# Minibinder design against a YbhB/YbcL family protein

The target is the YbhB/YbcL family Raf kinase inhibitor-like protein from Candidatus Aquicultor secundus.

Target sequence: MKLTSSAFHNNSAIPVKYANTGVPGGQNISIPLGWQDAPAGTKSFAISIIDTSANNWVHWMVINIPAATTSLPEGASGKKMPAGSKELTNTFGTPGYGGPQPPPGSGPHNYVTTIYALNVDTASMSEQPAADRFEQALDGKVLAKTSLTGMFSQ

Starting binder: MNLTRRERQIVIRIANIIMEILKYLVAKLNRIGSKEAKKQAHIFKDMVYRLGDLVQELEEADK

Predicted starting complex, target first:
């Protein structure tokens, strides 16, 4: 299974338009994503974006993405997500995508996007799970997972 | 870092607890949504980031 973004390559800079509104040039637009080669028996997808440089700060968590879905367009969060999908509450305290906003001068941060191919059509979990609780709720349901890392600094 | 392995593990545990408390406060302050609450939430978010850097430095010292 492969995960890509049309906005950046793995281990490369995330363009500033996808950063939080508190960052100069940031528009808090969710990143575009595409994926392929999900295992046979995949019934849904889940996605997370986590800043692993900031104690697993959750930027995006999505569950119940339909199995026929192979991409999310730029800016999908809060506007046009696939029918049946659910955006959970991020660590900023808002539903959906919250863009990067690392402290100025703190060096580059790693924003790890992970997609999970699940053997169930519906996952159940709390509204605002921590990153480890999000993965724990998926235990025993994951057929495959893969990651895409973007970097951002200000 | 001049700390022993045990001292580093204690600091890491404390920092993780503080970061979880600060994350909780960030979410609550942003839901209040006043200008002052959002300013305070931003300060706490930056504290989480700096504590995360400390934890990473301490974990690298154990490798």
């Amino acid at each position: 299974m492969k995960l890509t973004s049309s906005a950046f390559h793995n281990n490369s800079a995330i363009p500033v338009k996808y950063a939080n509104t508190g960052v100069p040039g940031g528009q808090n637009i969710s990143i575009p994503l595409g994926w392929q080669d999900a295992p046979a028996g995949t019934k849904s997808f889940a996605i997370s974006i986590i800043d692993t440089s900031a104690n697993n700060w959750v930027h995006w968590m999505v569950i119940n993405i339909p199995a026929a879905t192979t991409s999310l367009p730029e800016g999908a969060s809060g506007k046009k997500m696939p029918a049946g999908s659910k955006e959970l509450t991020n660590t900023f305290g808002t539903p959906g995508y919250g863009g990067p906003q690392p402290p100025p001068g703190s060096g580059p941060h790693n924003y790890v996007t992970t997609i999970y191919a699940l053997n169930v059509d519906t996952a159940s979990m709390s509204e605002q799970p921590a990153a480890d609780r999000f993965e724990q709720a998926l235990d025993g349901k994951v057929l495959a997972k893969t990651s895409l890392t973007g970097m951002f600094s200000q | 870092m001049n700390l022993t392995r045990r001292e580093r593990q204690i600091v890491i545990r404390i920092a993780n607890i503080i970061m979880e408390i600060l994350k909780y406060l960030v979410a609550k302050l942003n839901r209040i949504g006043s200008k002052e609450a959002k300013k305070q939430a931003h300060i706490f978010k930056d504290m989480v980031y700096r504590l995360g850097d400390l934890v990473q430095e301490l974990e690298e010292a154990d490798k």

All structures and binding outcomes described here are computed predictions, not measurements.

## Helix 1 and the target's T91–G93 loop

The first design makes A27→H in binder helix 1, where the alanine only grazes target T91, F92, G93 and Q128. Upon this mutation, the complex is predicted to form less readily than with the starting binder, which remains the current lead. The variant has no reliable pose; the histidine ring may be too bulky for the space beside the loop.

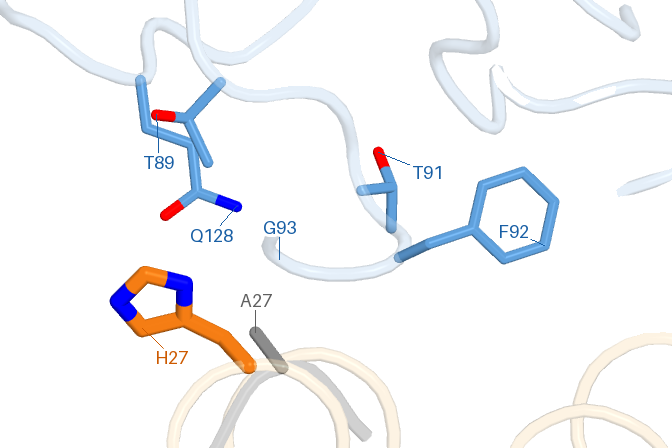
A27→H beside target T91, F92, G93 and Q128, with the old side chain gray, the new one orange and target residues blue. The close-ups each come from a single predicted structure, whose polar contacts are dashed; the text counts only contacts that most of the models share.

The next design combines K23→E and A27→R. Binder K23 hydrogen-bonds to the backbone of target N55 and lies against N55, W57 and T91. Against the current lead, the variant loses on predicted affinity. Its placement is uncertain. Glutamate cannot donate lysine's hydrogen bond and arginine may crowd the loop, but their effects cannot be separated.

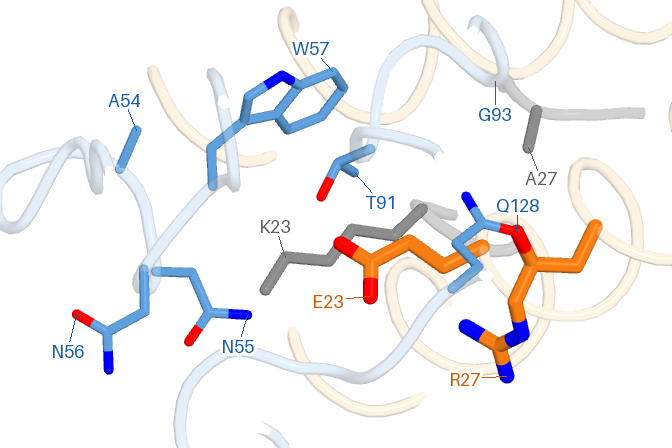
K23→E and A27→R near target N55, W57, T91 and G93.

## Helix 2 and target S53–A54

G52→A and Q56→N both lie in binder helix 2. G52 just brushes target S53, and Q56 has no lasting target contact. The binder with both mutations is a far stronger predicted hit and becomes the current lead. Binder A52 now rests on target A54, and binder N56 hydrogen-bonds to the backbone of target S53. Alanine's methyl group may fill a small gap and steady the helix, while the shorter amide may sit at a better bonding distance. Neither mutation can be credited alone.

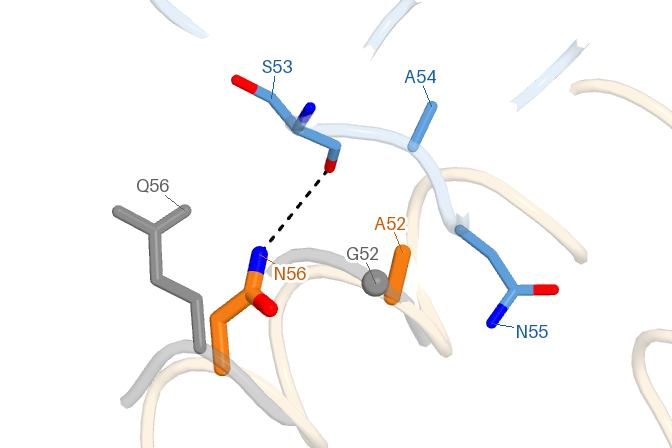
G52→A and Q56→N beside target S53, A54 and N55.

## Both helices around target W57

V26→R and A27→Y replace a valine that leans on target W57 and the alanine beside the T91–G93 loop. When binding is modelled for this pair, the result is a large loss relative to the current lead. No dependable pose emerges. A charged group in place of a hydrophobic contact could be responsible, as could another bulky residue at 27.

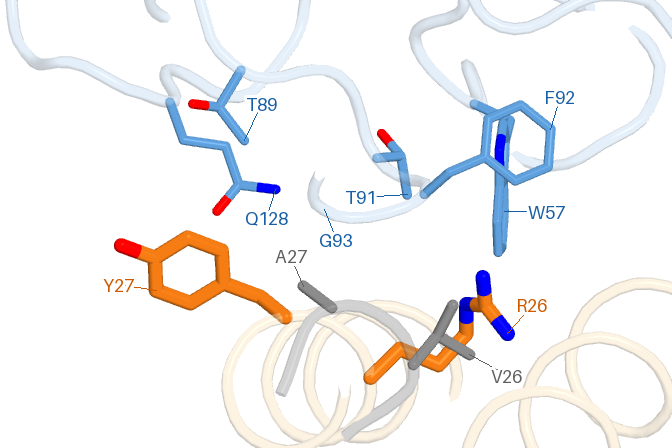
V26→R and A27→Y near target W57, T91, F92 and G93.

Another design pairs K23→R, at the lysine bonded to target N55, with D46→N, at a helix 2 aspartate resting on target P103. If both are made, predicted binding is much poorer. The model cannot place this binder with confidence. Both swaps look conservative, yet arginine has a broader tip and asparagine drops a negative charge; either might matter.

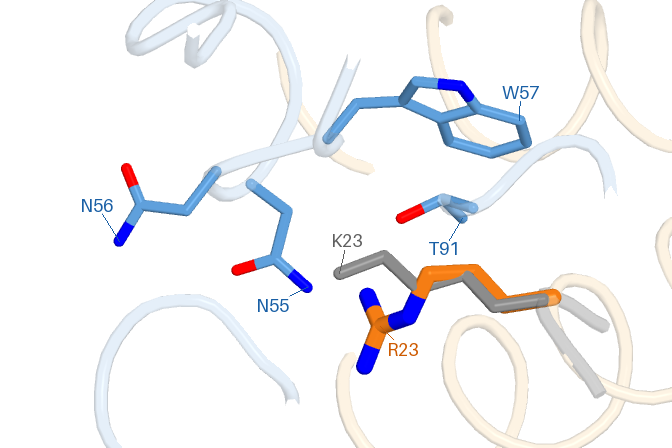
K23→R near target N55, W57 and T91.

F44→Y adds a hydroxyl to a helix 2 residue without steady target contact. Predicted binding stays about where it was, and the current lead is kept. Tyrosine also makes no lasting contact, probably because this position lies outside the interface.

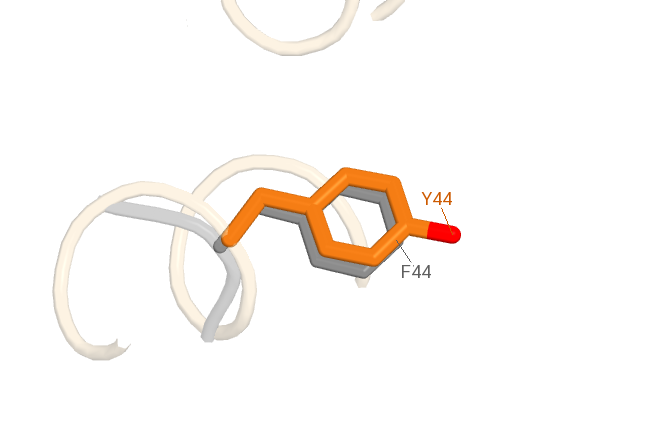
F44→Y, with no target residue close enough to draw.

N30→S shortens a helix 1 residue that hydrogen-bonds to the backbone of target F92. With this mutation, the complex is predicted to form far less readily. Serine keeps the bond and also touches target G93. Elsewhere, binder K45 gains contact with target F92 but loses its packing and backbone bond to Q101, and binder K23 stops packing against target N55. Holding the bond with a shorter side chain may pull the binder out of position.

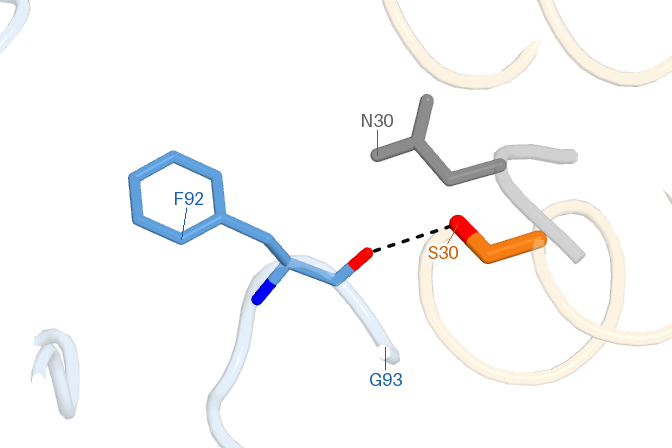
N30→S beside target F92 and G93.

K39→E and K45→I change helix 2. K39 has no stable target contact, whereas K45 lies against target W57 and Q101 and hydrogen-bonds to the Q101 backbone. The variant loses to the current lead on computed affinity. E39 stays clear of the target, I45 meets target W57 and F92, and binder Y49 picks up contact with Q101. Isoleucine cannot supply the backbone bond, which is the likelier cost, though the charge reversal at 39 may contribute.

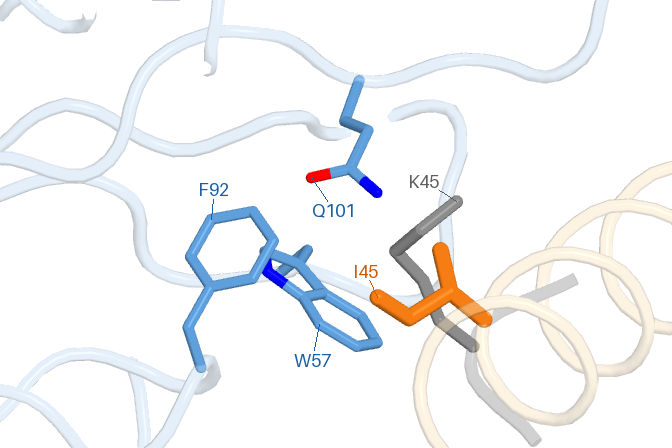
K45→I among target W57, F92 and Q101.

Y49→N removes a helix 2 ring that touches target A54, W57, P102, P103 and H109. This binder is a weaker predicted hit than the current lead. Asparagine reaches only P103, and binder K45 trades packing on target Q101 for F92. A small polar group probably cannot cover the proline and aromatic surfaces as a flat ring does.

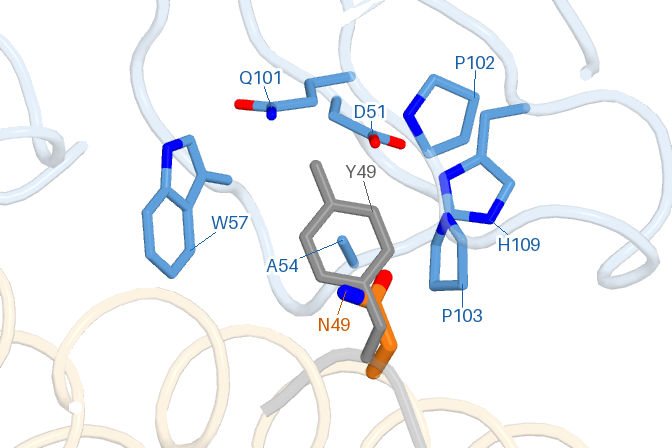
Y49→N among target A54, W57, P102, P103 and H109.

## The N55 and P103 sides of the site

M19→I alters a helix 1 residue lying against target N55. Modelling its binding gives a gain, and this design becomes the current lead. Isoleucine keeps the N55 contact, binder V26 and K45 now touch target F92, and binder D46 loses contact with target P103. The stiffer, branched side chain may seat the helix better, although the local contact does not explain the gain.

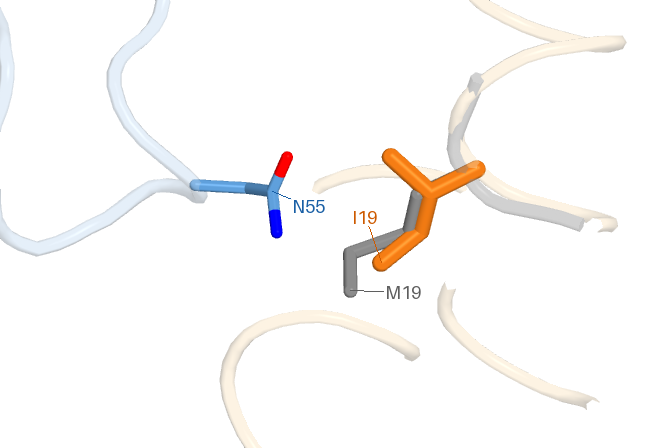
M19→I beside target N55.

K23→L replaces a lysine that now hydrogen-bonds to both the backbone and side chain of target N55, while lying against N55, W57 and T91. If this mutation is made, binding is expected to be much poorer. The pose becomes unreliable. Leucine is hydrophobic like lysine's stem but lacks its reach and amino group, suggesting that packing alone is not enough here.

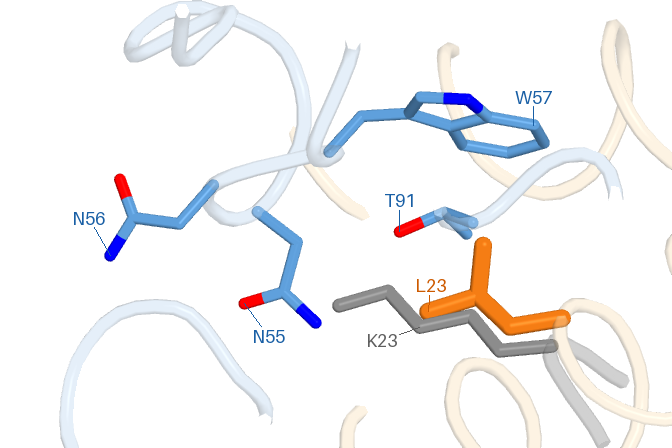
K23→L near target N55, W57 and T91.

Y49→R exchanges the ring that, in the current lead, contacts target A54, P102, P103 and H109. Predicted binding drops sharply. No convincing pose is found. Arginine is long, flexible and charged, and like asparagine it probably makes a poor substitute for an aromatic face.

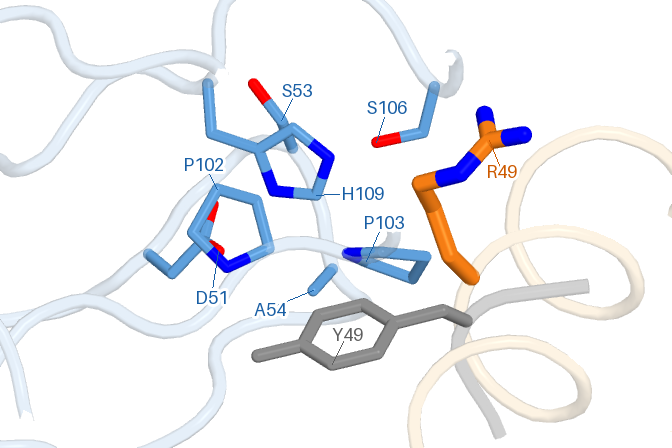
Y49→R near target A54, P102, P103 and H109.

## Helix 2 along the target's Q101–P103 loop

H42→T changes a binder residue that only skims target Q101. Upon this mutation, the complex is predicted to form more readily, making this design the current lead. Threonine touches Q101 just as lightly, but binder D46 regains its contact with target P103. The smaller residue may let helix 2 settle against the loop.

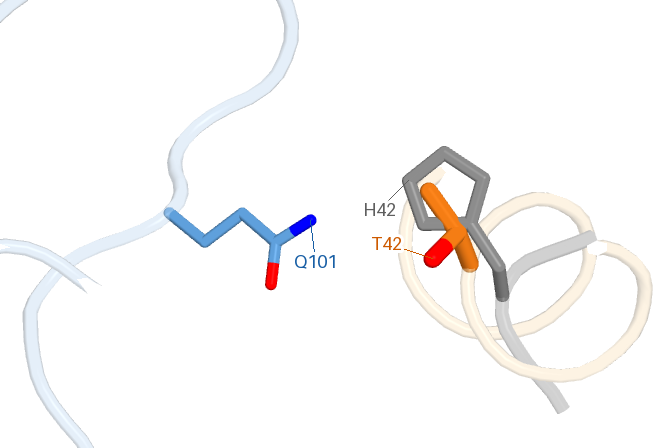
H42→T beside target Q101.

K45→E reverses the charge of the lysine that lies against target W57 and Q101 and bonds to the Q101 backbone. Against the current lead, the variant loses heavily on predicted affinity. Glutamate touches target W57 and F92 and bonds to the Q101 side chain instead. As with isoleucine, the backbone bond disappears, suggesting that this spot needs a hydrogen-bond donor.

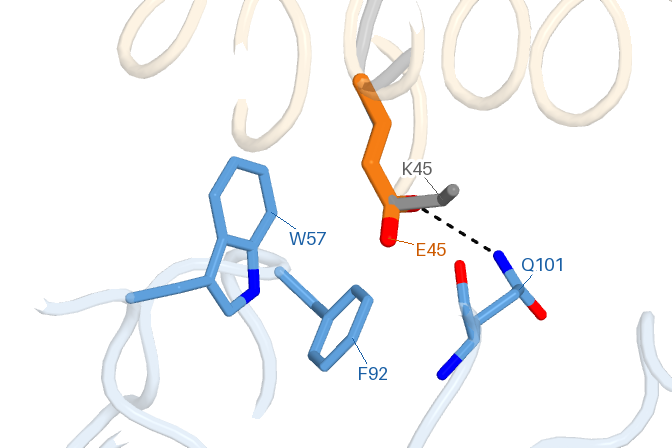
K45→E among target W57, F92 and Q101.

V26→I and K45→L alter binder residues that both rest on target W57, with K45 also holding Q101. The resulting binder is a weaker predicted hit. I26 only grazes W57 and F92, while L45 retains the packing on W57 and Q101 without the backbone bond. Binder T42 gains a hydrogen bond to Q101 and binder Y49 packs against it, but binder K23 loses its backbone bond and packing with target N55. The lost backbone bonds are plausible causes, though blame cannot be divided between the mutations.

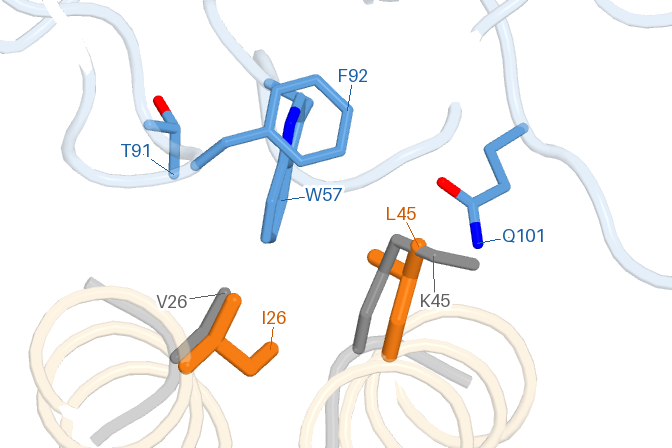
V26→I and K45→L near target W57, F92 and Q101.

F44→Y is now made in the current lead, where the phenylalanine still has no steady target contact. The computed binding is roughly at parity, and the mutation is not carried forward. Tyrosine again stays off the target, so the hydroxyl appears to add nothing.

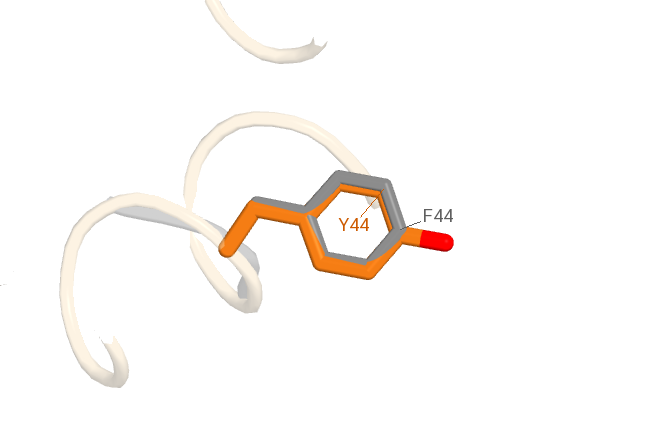
F44→Y, with no target residue near enough to be shown.

D46→E and Y49→R change the aspartate on target P103 and the tyrosine spanning target A54, W57, P102, P103 and H109. If both are made, predicted binding is far poorer. The variant has no trustworthy pose. Y49→R already causes a large predicted loss alone, so this says little about glutamate at 46.

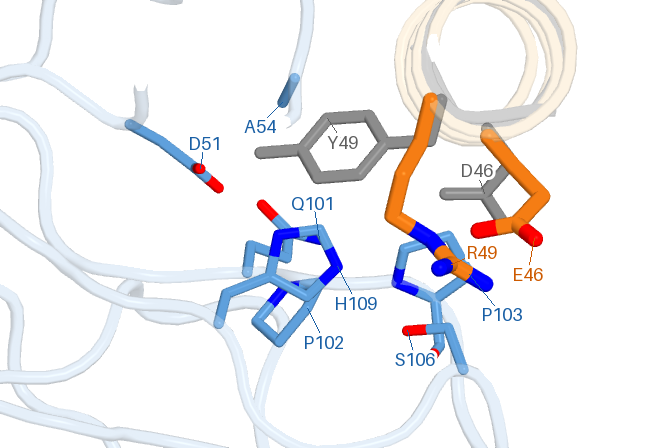
D46→E and Y49→R near target Q101, P102, P103 and H109, with the variant laid onto the earlier design's pose.

D46→S shortens and neutralizes the binder residue resting on target P103. Predicted binding falls steeply. Serine makes no lasting contact, binder K45 loses its bond to the target Q101 backbone, and binder K23 no longer packs against target N55. Aspartate may help position the neighboring lysine and the helix, since its P103 contact alone hardly explains so large a change.

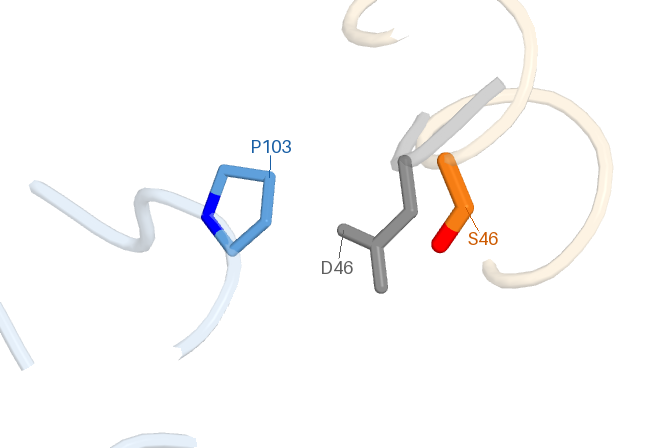
D46→S beside target P103.

## The whole interface

The best design carries M19→I, H42→T, G52→A and Q56→N. It is predicted to bind far better than the starting binder, with a confidently modelled interface.

Final binder: MNLTRRERQIVIRIANIIIEILKYLVAKLNRIGSKEAKKQATIFKDMVYRLADLVNELEEADK

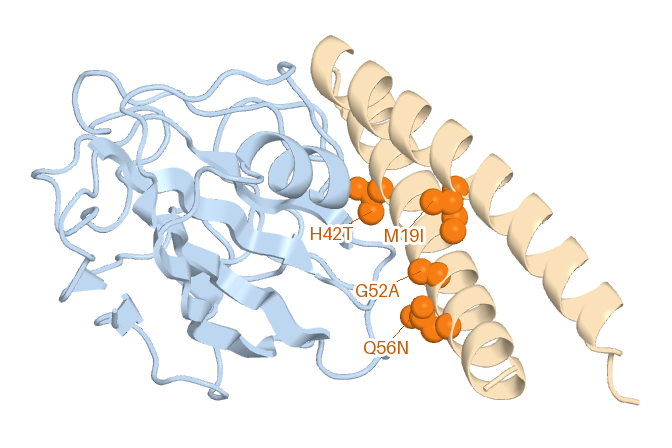
The final complex, with the target pale blue, the binder pale orange and side chains that differ from the start as orange spheres.

The predictions favor a binder that surrounds target W57 and hydrogen-bonds to the backbones of nearby loops. Binder V26 and V48 provide compact hydrophobic packing on W57, and Y49 lays an aromatic ring across it and target A54, P102, P103 and H109. Lysines at 23 and 45 combine packing on W57 with bonds to target N55 and Q101, respectively. Binder N30 and R31 hold the backbone of target F92 and G93, and D46 rests on target P103.

At the edges, the predictions favor isoleucine at binder position 19, threonine at 42, and alanine at 52 together with asparagine at 56, which meet target A54 and S53. Position 44 accepts either phenylalanine or tyrosine. They argue against replacing either interface lysine, giving up the ring at 49, shortening N30 or D46 to serine, and putting bulky residues at 27.